# A helical minibinder against a subtilisin-like protease

The target is a subtilisin-like protease fibronectin type-III domain-containing protein from Salicaceae, possibly just one domain of it.

Target sequence: MACPHATGAAAYIKTFHPEWSPAAIKSTLMTTASEMKIGDLFAEWGSGAGQIDPTKALDPGLIYDLSEIDYIRFLCKASYSGTILSIVTGDQNTNCSSISPFGGHDALNYPSMNVQVENPHSSTTAAFIRTVTNVGPEKSTYKAVVKAPMDVKATVTPDTLVFNKVNEKKFFKVKVQGPPMEDTLVLSASLEWIDSNNHKVKSPIVISNMVLPIGI

Starting design: SMERDFYQGQVQVLKDFLARKLDKESDAYKESMRIINDAQAGVGTLNDIMNLIAAVYEVLQAYGELDAEVRQFFKDLVLENLDFHFYLMHH

Predicted complex (target, then binder):
Amino acid sequence: MACPHATGAAAYIKTFHPEWSPAAIKSTLMTTASEMKIGDLFAEWGSGAGQIDPTKALDPGLIYDLSEIDYIRFLCKASYSGTILSIVTGDQNTNCSSISPFGGHDALNYPSMNVQVENPHSSTTAAFIRTVTNVGPEKSTYKAVVKAPMDVKATVTPDTLVFNKVNEKKFFKVKVQGPPMEDTLVLSASLEWIDSNNHKVKSPIVISNMVLPIGI
Amino acid sequence: SMERDFYQGQVQVLKDFLARKLDKESDAYKESMRIINDAQAGVGTLNDIMNLIAAVYEVLQAYGELDAEVRQFFKDLVLENLDFHFYLMHH
């Protein structure tokens, strides 16, 4: 079920940025959402993205966009081919063999980074590849700030992004390392890209051992 | 489940589009609806809805019903289901 305030906020953003893709609009809403107040474990799971801030969403600084190639890359990694690829490309002869396997843990360009633990008795490592697009000032420098519990490490490479023009794209890698989760359902961290122009681009990092149903 | 309910809604979106776009007496419509009705109860995952979308698209292609509006509808439908899947991966 679609969230009504998310739908209204998306329409509002689209009015000011008619050229933005649905992915860009979703990115700005997610990365500029207000953080929750200090919450317990269930509060972090339940509220996830925080509270939407439409005013800040108009000027996010950076966006995680999805273009046609990003959808194709995911479809190829998930072993969809043939007709579904043709629907997306409009070309009956699209071939996954010509598509770079570049994509990291989830083959997505999405503001959040989620790891589902496969073996809760072992430590977990996952690497994410992300690309951001500068939709703020032409010249800007962003520094990565990681906030994580003591037993979670997130390493961002590079930890500085320098932009010289609007719509310039820069990519980075996030390596997430988490502990065994035998007695823990969720650990949360965050990555923030912060510039000197009052932009704070927030990206959740979640490690979960979701063996139990959501409705506990 | 929320996931199954979403994809069942997408089946209905597909059915509604076909009813609006195609002549209900056409072979394209009848074959498409047969495929949808046979599969509908089992649609609960991304793979299920994608397989259904592909099968119906192929029927429309075989009957020459792929005009610009139909092509755009199917593209939008595929992308919407992918976007929902991405949301599920991160919710």
């Amino acid at each position: 079920m679609a969230c009504p305030h998310a739908t209204g906020a998306a329409a509002y953003i689209k009015t000011f940025h008619p050229e933005w893709s649905p992915a860009a609009i979703k990115s700005t809403l997610m990365t500029t959402a207000s953080e929750m107040k200090i919450g317990d474990l269930f509060a972090e799971w339940g509220s996830g993205a925080g509270q939407i801030d439409p005013t800040k969403a108009l000027d996010p600084g950076l966006i995680y966009d999805l273009s046609e190639i990003d959808y194709i890359r995911f479809l190829c990694k998930a072993s969809y081919s043939g007709t579904i690829l043709s629907i997306v490309t409009g070309d009956q002869n699209t071939n996954c063999s010509s598509i770079s396997p570049f994509g990291g843990h989830d083959a997505l360009n999405y503001p959040s980074m989620n790891v589902q633990v496969e073996n809760p008795h072992s430590s977990t490592t996952a690497a994410f590849i992300r690309t951001v697009t500068n939709v703020g000032p032409e010249k800007s420098t962003y520094k990565a700030v990681v906030k994580a519990p003591m037993d979670v490490k997130a390493t961002v490479t590079p930890d500085t992004l320098v932009f010289n023009k609007v719509n310039e794209k820069k990519f980075f890698k996030v390596k997430v390392q988490g502990p065994p989760m035998e007695d823990t359902l969720v650990l949360s961290a965050s990555l923030e890209w912060i510039d000197s122009n009052n932009h704070k681009v927030k990206s959740p990092i979640v490690i979960s051992n979701m063996v139990l149903p959501i409705g506990i | 489940s929320m996931e199954r309910d979403f994809y069942q809604g997408q089946v209905q979106v597909l059915k509604d589009f076909l009813a609006r776009k195609l002549d209900k007496e056409s072979d394209a419509y009848k074959e498409s609806m047969r495929i949808i009705n046979d599969a509908q109860a089992g649609v609960g995952t991304l793979n299920d809805i994608m397989n259904l979308i592909a099968a119906v698209y192929e029927v429309l292609q075989a009957y020459g019903e792929l005009d610009a509006e139909v092509r755009q509808f199917f593209k939008d439908l595929v992308l919407e289901n992918l976007d929902f899947h991405f949301y599920l991966m991160h919710h």

The 91-residue binder rests on the target through helices 3 and 4. Helix 3 lies along target Tyr80, Thr83, Ile84 and Ile87. Helix 4 runs from target Val88 across Tyr71 and Phe74 to Tyr110, forming salt bridges with Glu68 and Lys26.

All structures and binding effects here are computed, not measured. Each mutant is compared with the parent sequence, the best design up to that point, which carries forward unless replaced.

## The faces of helices 3 and 4

The first mutant has tryptophan in place of Leu46, which touches target Tyr80, and proline in place of Val78, which packs against target Ile84, Ile87 and Val88. Modelled in complex, it is seemingly a much weaker binder. Trp46 reaches target Phe74, but Pro78 scarcely meets its neighbours and the binder shifts. Proline, lacking a backbone NH, may disrupt helix 4.

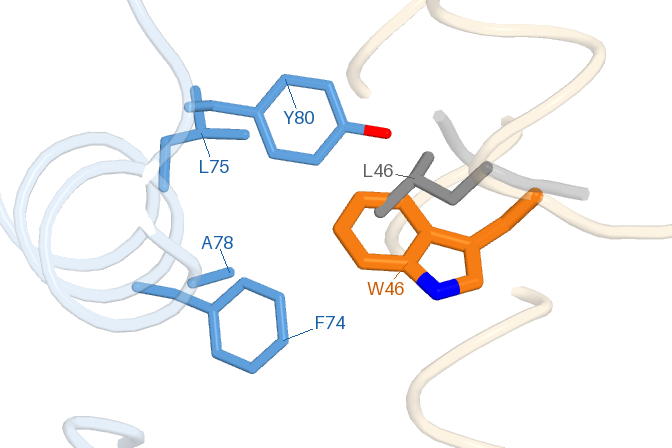
Tryptophan in place of Leu46 near target Phe74 and Tyr80, with the old side chain gray, the new one orange and target residues blue. Only one of the repeated predictions is pictured each time, with dashes for its possible hydrogen bonds; only those that persist from model to model count as bonds in the text.

Next come serine in place of Asp83, which pairs with target Lys26 and hydrogen-bonds to Tyr71, and tyrosine in place of His91, which grazes target Asn114. The predicted verdict is worsened binding. Ser83 keeps the hydrogen bond, Tyr91 finds little contact, and the binder moves. Losing the salt bridge is a plausible cause.

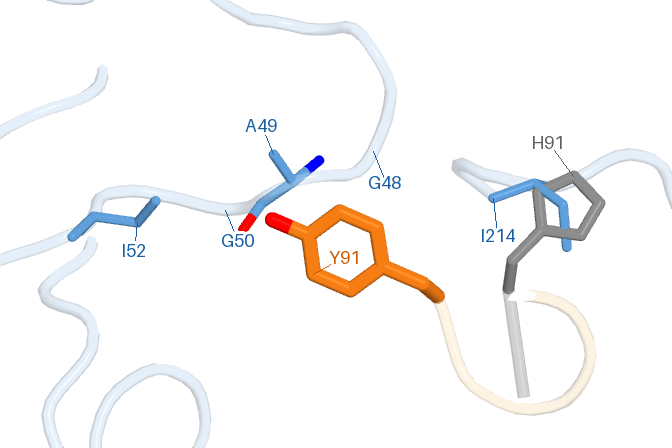
Tyrosine in place of His91 near target Ala49 and Ile214.

Under evaluation now are aspartate in place of Asn47, which brushes target Tyr80, and arginine in place of Lys75, which engages target Glu68 and Val88. Predicted binding is about as tight as the parent's. Asp47 hydrogen-bonds to Tyr80, and Arg75, also long and positive, reproduces lysine's contacts. Neither is kept.

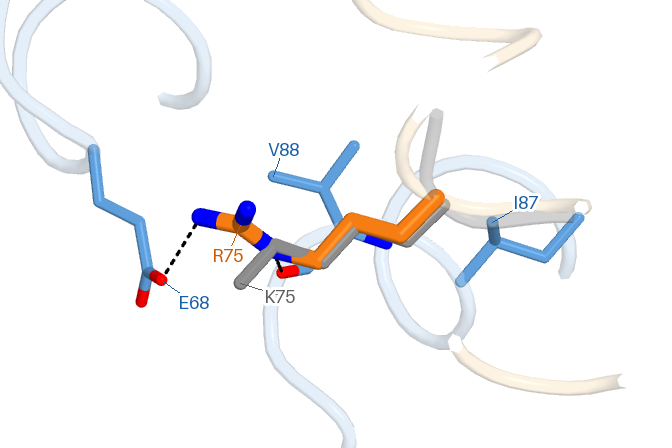
Arginine in place of Lys75 beside target Glu68 and Val88.

Another mutant has glutamine in place of Asn47, beside target Tyr80, and tyrosine in place of Phe86, which nestles among target Leu66, Tyr71, Phe74, Leu108 and Tyr110. Computed binding is weaker. Gln47 packs against Tyr80, while Tyr86 hydrogen-bonds to the target backbone at Asn109 and Tyr110 but leaves Tyr71 and Phe74. The hydroxyl may draw the ring out of position.

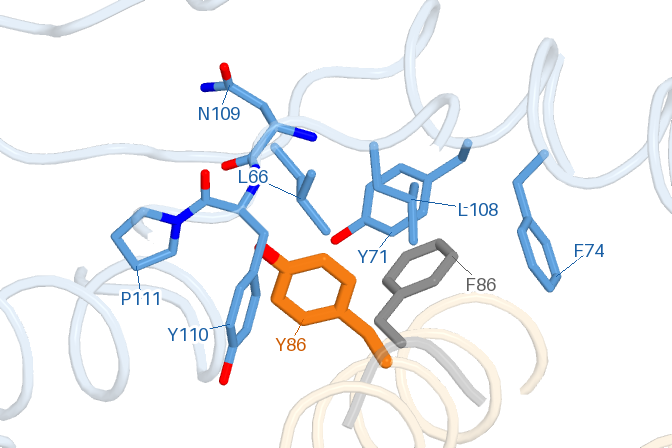
Tyrosine in place of Phe86 among target Tyr71, Phe74, Asn109 and Tyr110.

Tryptophan is then put in place of both Met50, which touches target Tyr80 and Ile84, and Leu82, which touches target Tyr71, Phe74 and Leu75. The modelled mutant appears to bind far more weakly. Trp50 adds Leu75, Trp82 trades it for Leu108, and neighbouring contacts vanish as the binder shifts. The paired rings may be too bulky.

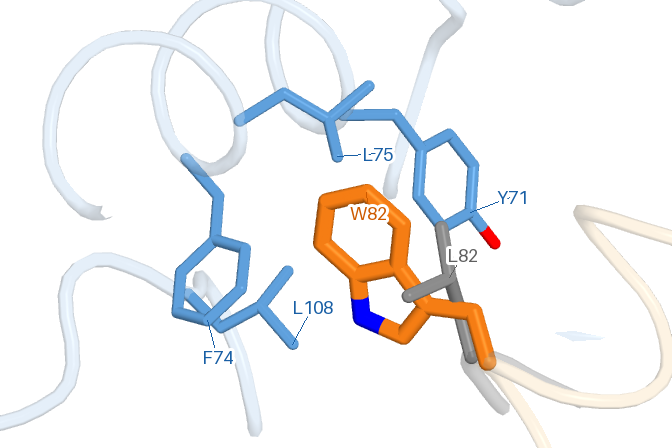
Tryptophan in place of Leu82 beside target Tyr71, Phe74, Leu75 and Leu108.

The next has arginine in place of Met50, against target Tyr80 and Ile84, and glutamine in place of Leu88, which has no lasting target contact. Predicted binding improves, and this becomes the parent sequence. Arg50 keeps methionine's partners and Gln88 stays clear of the target. Elsewhere, binder Met2, Phe6 and Glu80 gain contacts with target Ile38, Glu44 and Lys26, respectively. Local contacts do not reveal which mutation is responsible.

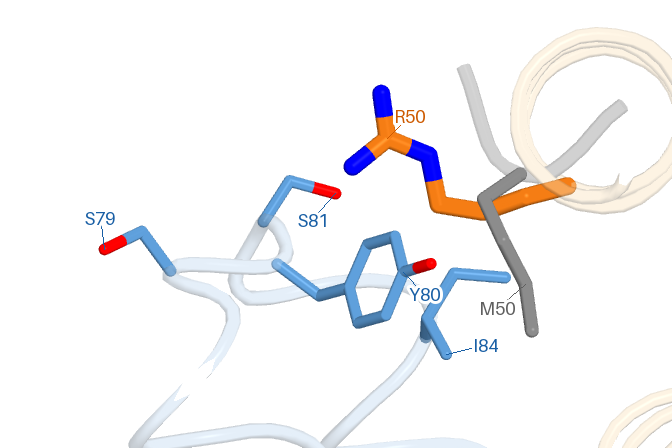
Arginine in place of Met50 beside target Tyr80 and Ile84.

## Helix 1 and the neighbouring contacts

Here the mutations are asparagine in place of Phe6, which touches target Phe42, Glu44 and Trp45, and aspartate in place of Phe86, in its hydrophobic pocket. The resulting binder is predicted to be much looser than the parent. Asn6 only grazes target Trp45, and Asp86 only Tyr110. Small polar groups probably cannot replace the rings, and burying a carboxylate is costly.

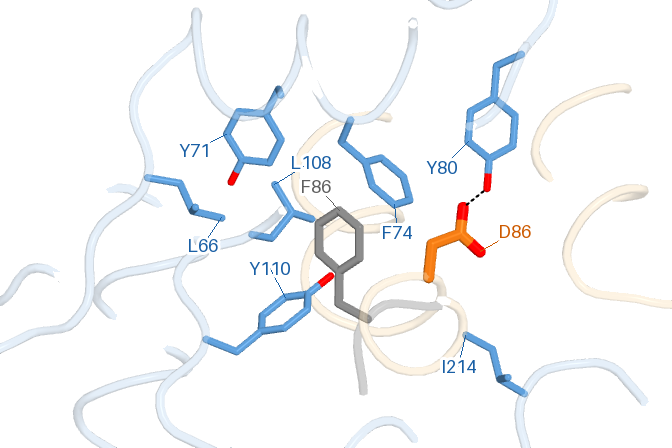
Aspartate in place of Phe86 near target Tyr71, Leu108 and Tyr110.

With tyrosine in place of Phe6, on that same target loop, and valine in place of Ile53, which packs against target Ile84, computed binding is essentially unaltered. Tyr6 preserves the ring's contacts, while Val53 barely reaches Ile84. Both conservative mutations seem tolerated, but the parent stays.

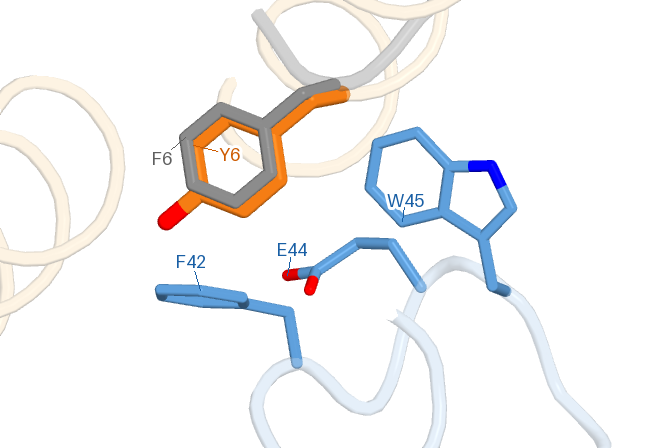
Tyrosine in place of Phe6 beside target Phe42, Glu44 and Trp45.

The following mutant has asparagine in place of Lys75, partner of target Glu68, and tyrosine in place of His90, which here hydrogen-bonds to target Asp106 and touches Tyr110 and Asn114. In the model it is seemingly a far weaker binder. Asn75 bonds to the target backbone, and Tyr90 packs against Leu108 and Tyr110. The links to both acidic residues are gone, which may explain why the binder shifts.

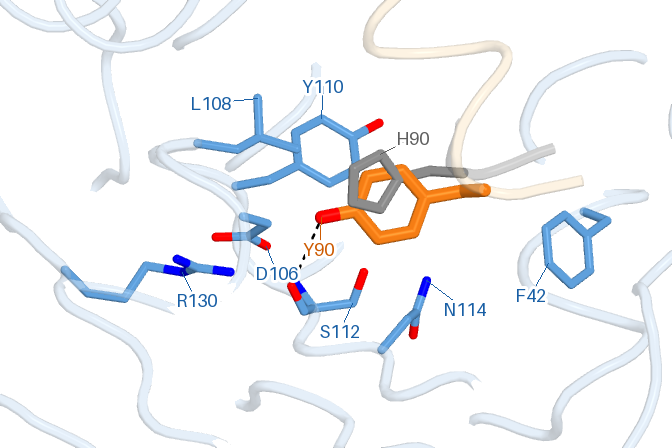
Tyrosine in place of His90 near target Asp106, Leu108 and Tyr110, with the old binder laid onto the new pose.

Next are methionine in place of Arg50, against target Tyr80 and Ile84, and asparagine in place of Asp83, which meets target Lys26, Phe42 and Tyr71. By prediction, binding worsens. Met50 keeps the same partners, but Asn83 holds only Tyr71, and helix 1 loses contacts. As with serine, the missing charge is suspect, though reverting position 50 may contribute.

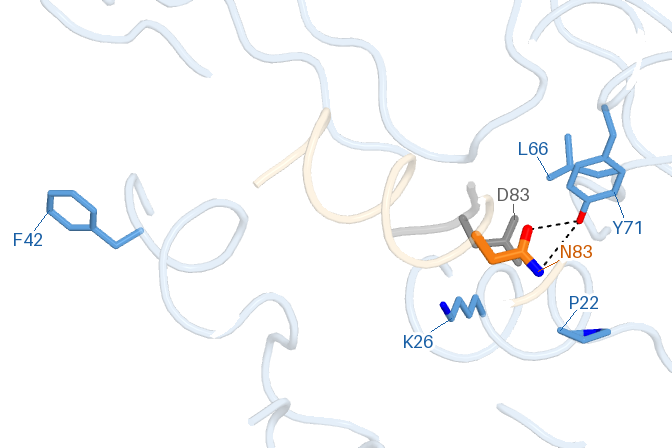
Asparagine in place of Asp83 near target Lys26, Phe42 and Tyr71.

Another test combines leucine in place of Met2, which touches target Ile38 and Trp45, with isoleucine in place of Glu58, which hydrogen-bonds to target Thr83. This binder is expected to be much looser than the parent. Leu2 meets target Gly39 instead, Ile58 touches Thr83 without bonding, and binder Phe6 leaves Trp45. Either branched side chain could be at fault.

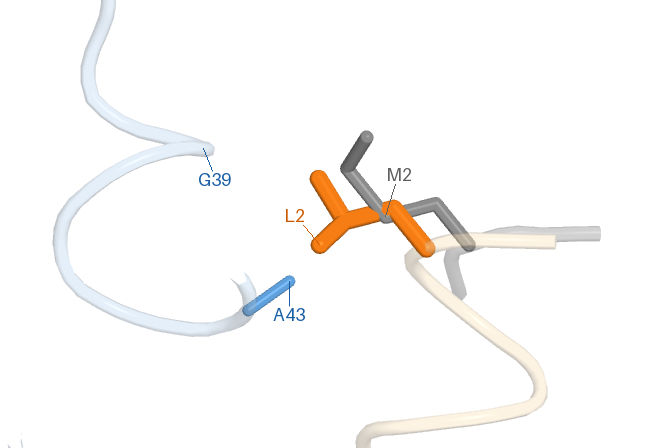
Leucine in place of Met2 near target Gly39 and Ala43, with the old binder laid onto the new pose.

## Around target Tyr80 and Ile84

Now tyrosine goes in place of Arg50, on target Tyr80 and Ile84, and asparagine in place of Ala54, on target Thr83 and Ile84. Computed binding is tighter, making this the parent sequence. Tyr50 extends its packing to target Leu75, and Asn54 hydrogen-bonds to Thr83. A ring on the hydrophobic patch and an amide beside the hydroxyl both plausibly help, though their shares are unknown.

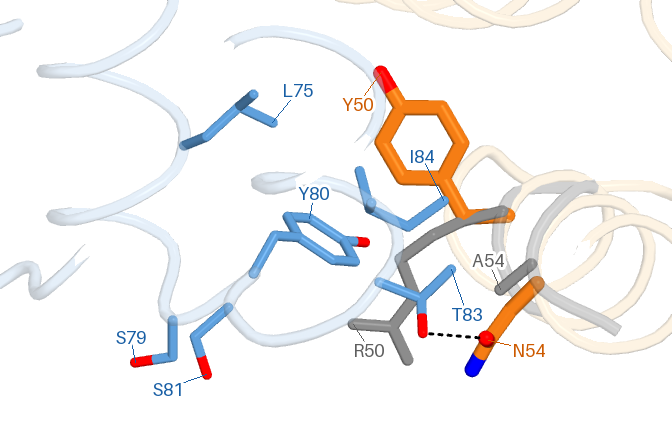
Tyrosine in place of Arg50 and asparagine in place of Ala54 near target Leu75, Tyr80, Thr83 and Ile84.

The next mutant has leucine in place of Tyr50, which spans that patch, and tryptophan in place of Tyr57, which touches target Thr83 and Ile87. Its modelled complex suggests a weaker binder. Trp57 keeps its partners, but Leu50 retains only target Tyr80, probably for want of reach.

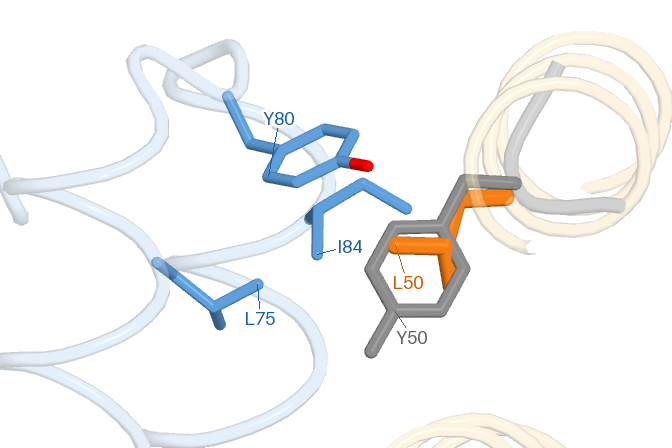
Leucine in place of Tyr50 near target Leu75, Tyr80 and Ile84.

For methionine in place of Leu46, on target Tyr80, and isoleucine in place of Leu82, on target Tyr71, Phe74 and Leu75, the predicted verdict is greatly worsened binding. Both keep their partners, Met46 adding target Phe74 and Ile82 adding Leu108, yet the binder shifts and helix 1 loses contacts. Local packing does not explain this, although isoleucine's branching near the backbone may matter.

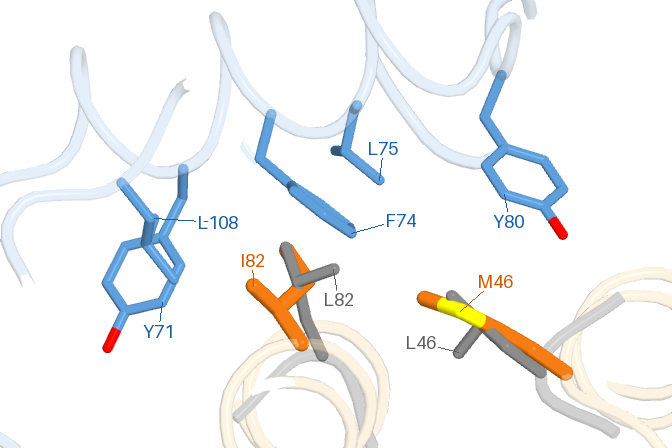
Isoleucine in place of Leu82 and methionine in place of Leu46 near target Tyr71, Phe74 and Tyr80.

Next evaluated are valine in place of Tyr50, on target Leu75, Tyr80 and Ile84, and tryptophan in place of Glu80, which pairs with target Lys26 near the like-charged Glu44. Predicted binding is far looser than the parent's. Val50 loses Leu75, and Trp80 touches target Cys3 and Phe42 but forfeits the salt bridge. Those losses apparently outweigh any relief from repulsion.

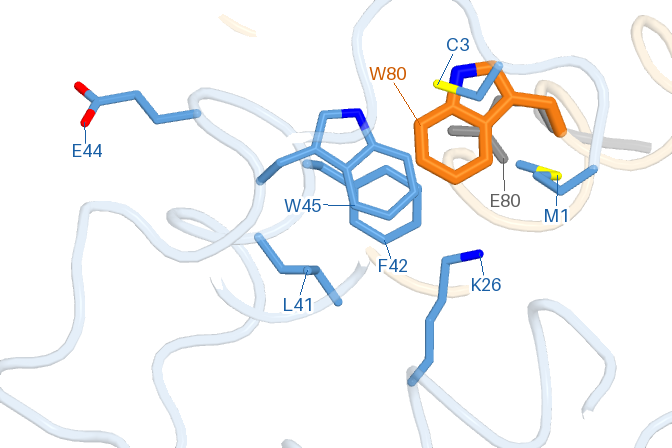
Tryptophan in place of Glu80 near target Cys3, Lys26, Phe42 and Glu44.

## The aromatic residues of helix 4

This mutant has lysine in place of Glu58, hydrogen-bonded to target Thr83, and methionine in place of Phe84, which packs against target Ile38 and Phe42. Computed binding is much weaker. Neither new residue holds a steady contact, and helix 1 loses its own as the binder shifts. Phe84 may help seat this whole side of the interface.

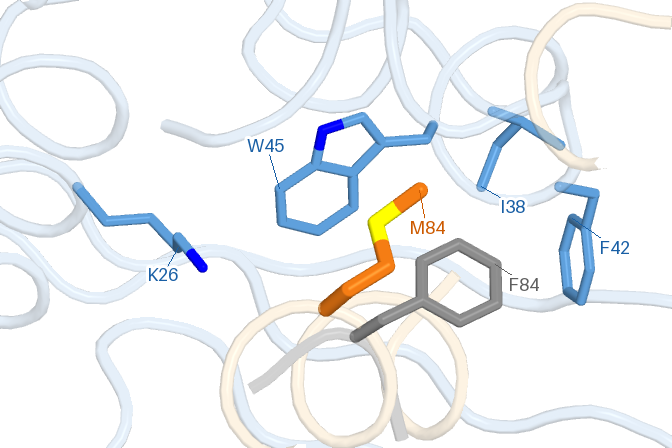
Methionine in place of Phe84 near target Ile38 and Phe42.

Then come alanine in place of Phe84, on target Ile38 and Phe42, and serine in place of His90, which meets target Asp106, Tyr110 and Met113. The modelled mutant is seemingly a far weaker binder. Ala84 has no steady contact, Ser90 only glancing ones, and helix 1 again loses partners. Both side chains are probably too short.

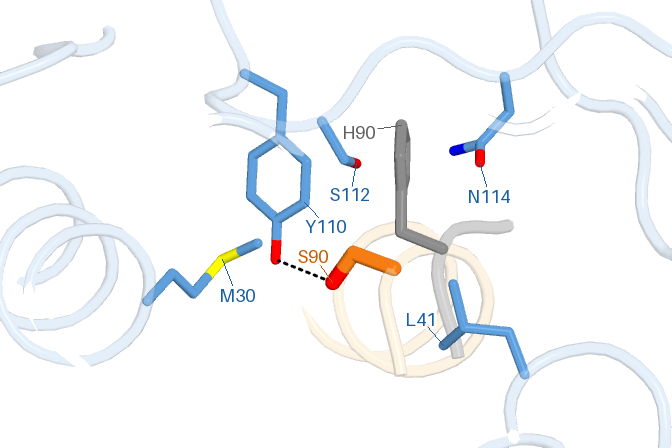
Serine in place of His90 near target Met30, Ser112 and Asn114, with the old binder laid onto the new pose.

Another mutant has methionine in place of binder Phe74, which touches target Ile87, and leucine in place of Phe86, in its pocket beside target Tyr71. Predicted binding worsens sharply. Met74 hardly touches Ile87, and Leu86 loses target Leu66 and Tyr71. Hydrophobicity without a ring's size and shape seems insufficient.

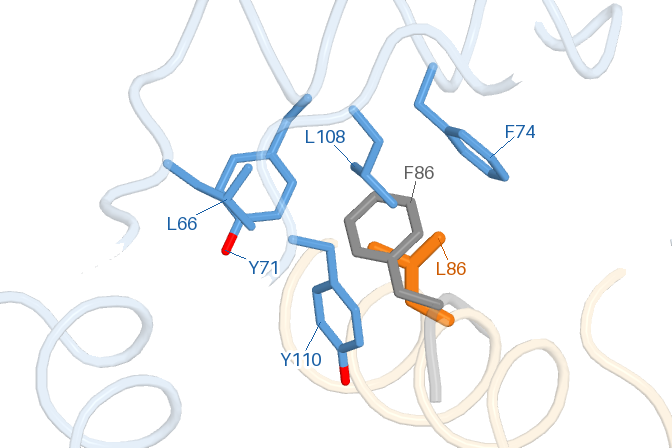
Leucine in place of Phe86 among target Leu66, Tyr71, Phe74, Leu108 and Tyr110.

## What the target asks of a binder

The best design has tyrosine in place of Met50, asparagine in place of Ala54 and glutamine in place of Leu88. It is predicted to bind better than the start, with a confidently modelled interface.

Final design: SMERDFYQGQVQVLKDFLARKLDKESDAYKESMRIINDAQAGVGTLNDIYNLINAVYEVLQAYGELDAEVRQFFKDLVLENLDFHFYQMHH

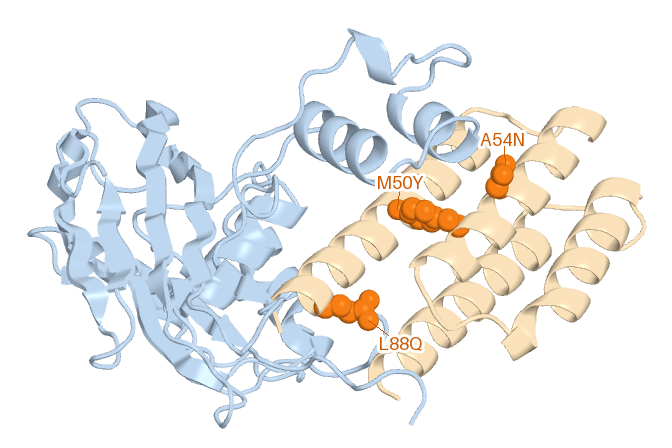
The final complex, with the target pale blue, the binder pale orange and side chains that differ from the start as orange spheres.

Because the mutations come in pairs, individual preferences remain inferences. The predictions favor a hydrophobic helix 4, with Val78 against target Ile84, Ile87 and Val88, Leu82 against target Tyr71 and Phe74, and phenylalanine at binder positions 74, 84 and 86. On helix 3 they favor Leu46, with Tyr50 spanning target Leu75, Tyr80 and Ile84. On helix 1 they favor Met2 and an aromatic ring at position 6.

Around this core, they favor Glu80 and Asp83 facing target Lys26, lysine or arginine at 75 facing target Glu68, Asn54 and Glu58 bonding to target Thr83, and His90 reaching target Asp106. They argue against removing these polar partners, shrinking the aromatic anchors, adding a hydroxyl to Phe86, reshaping Leu82 or putting proline into helix 4.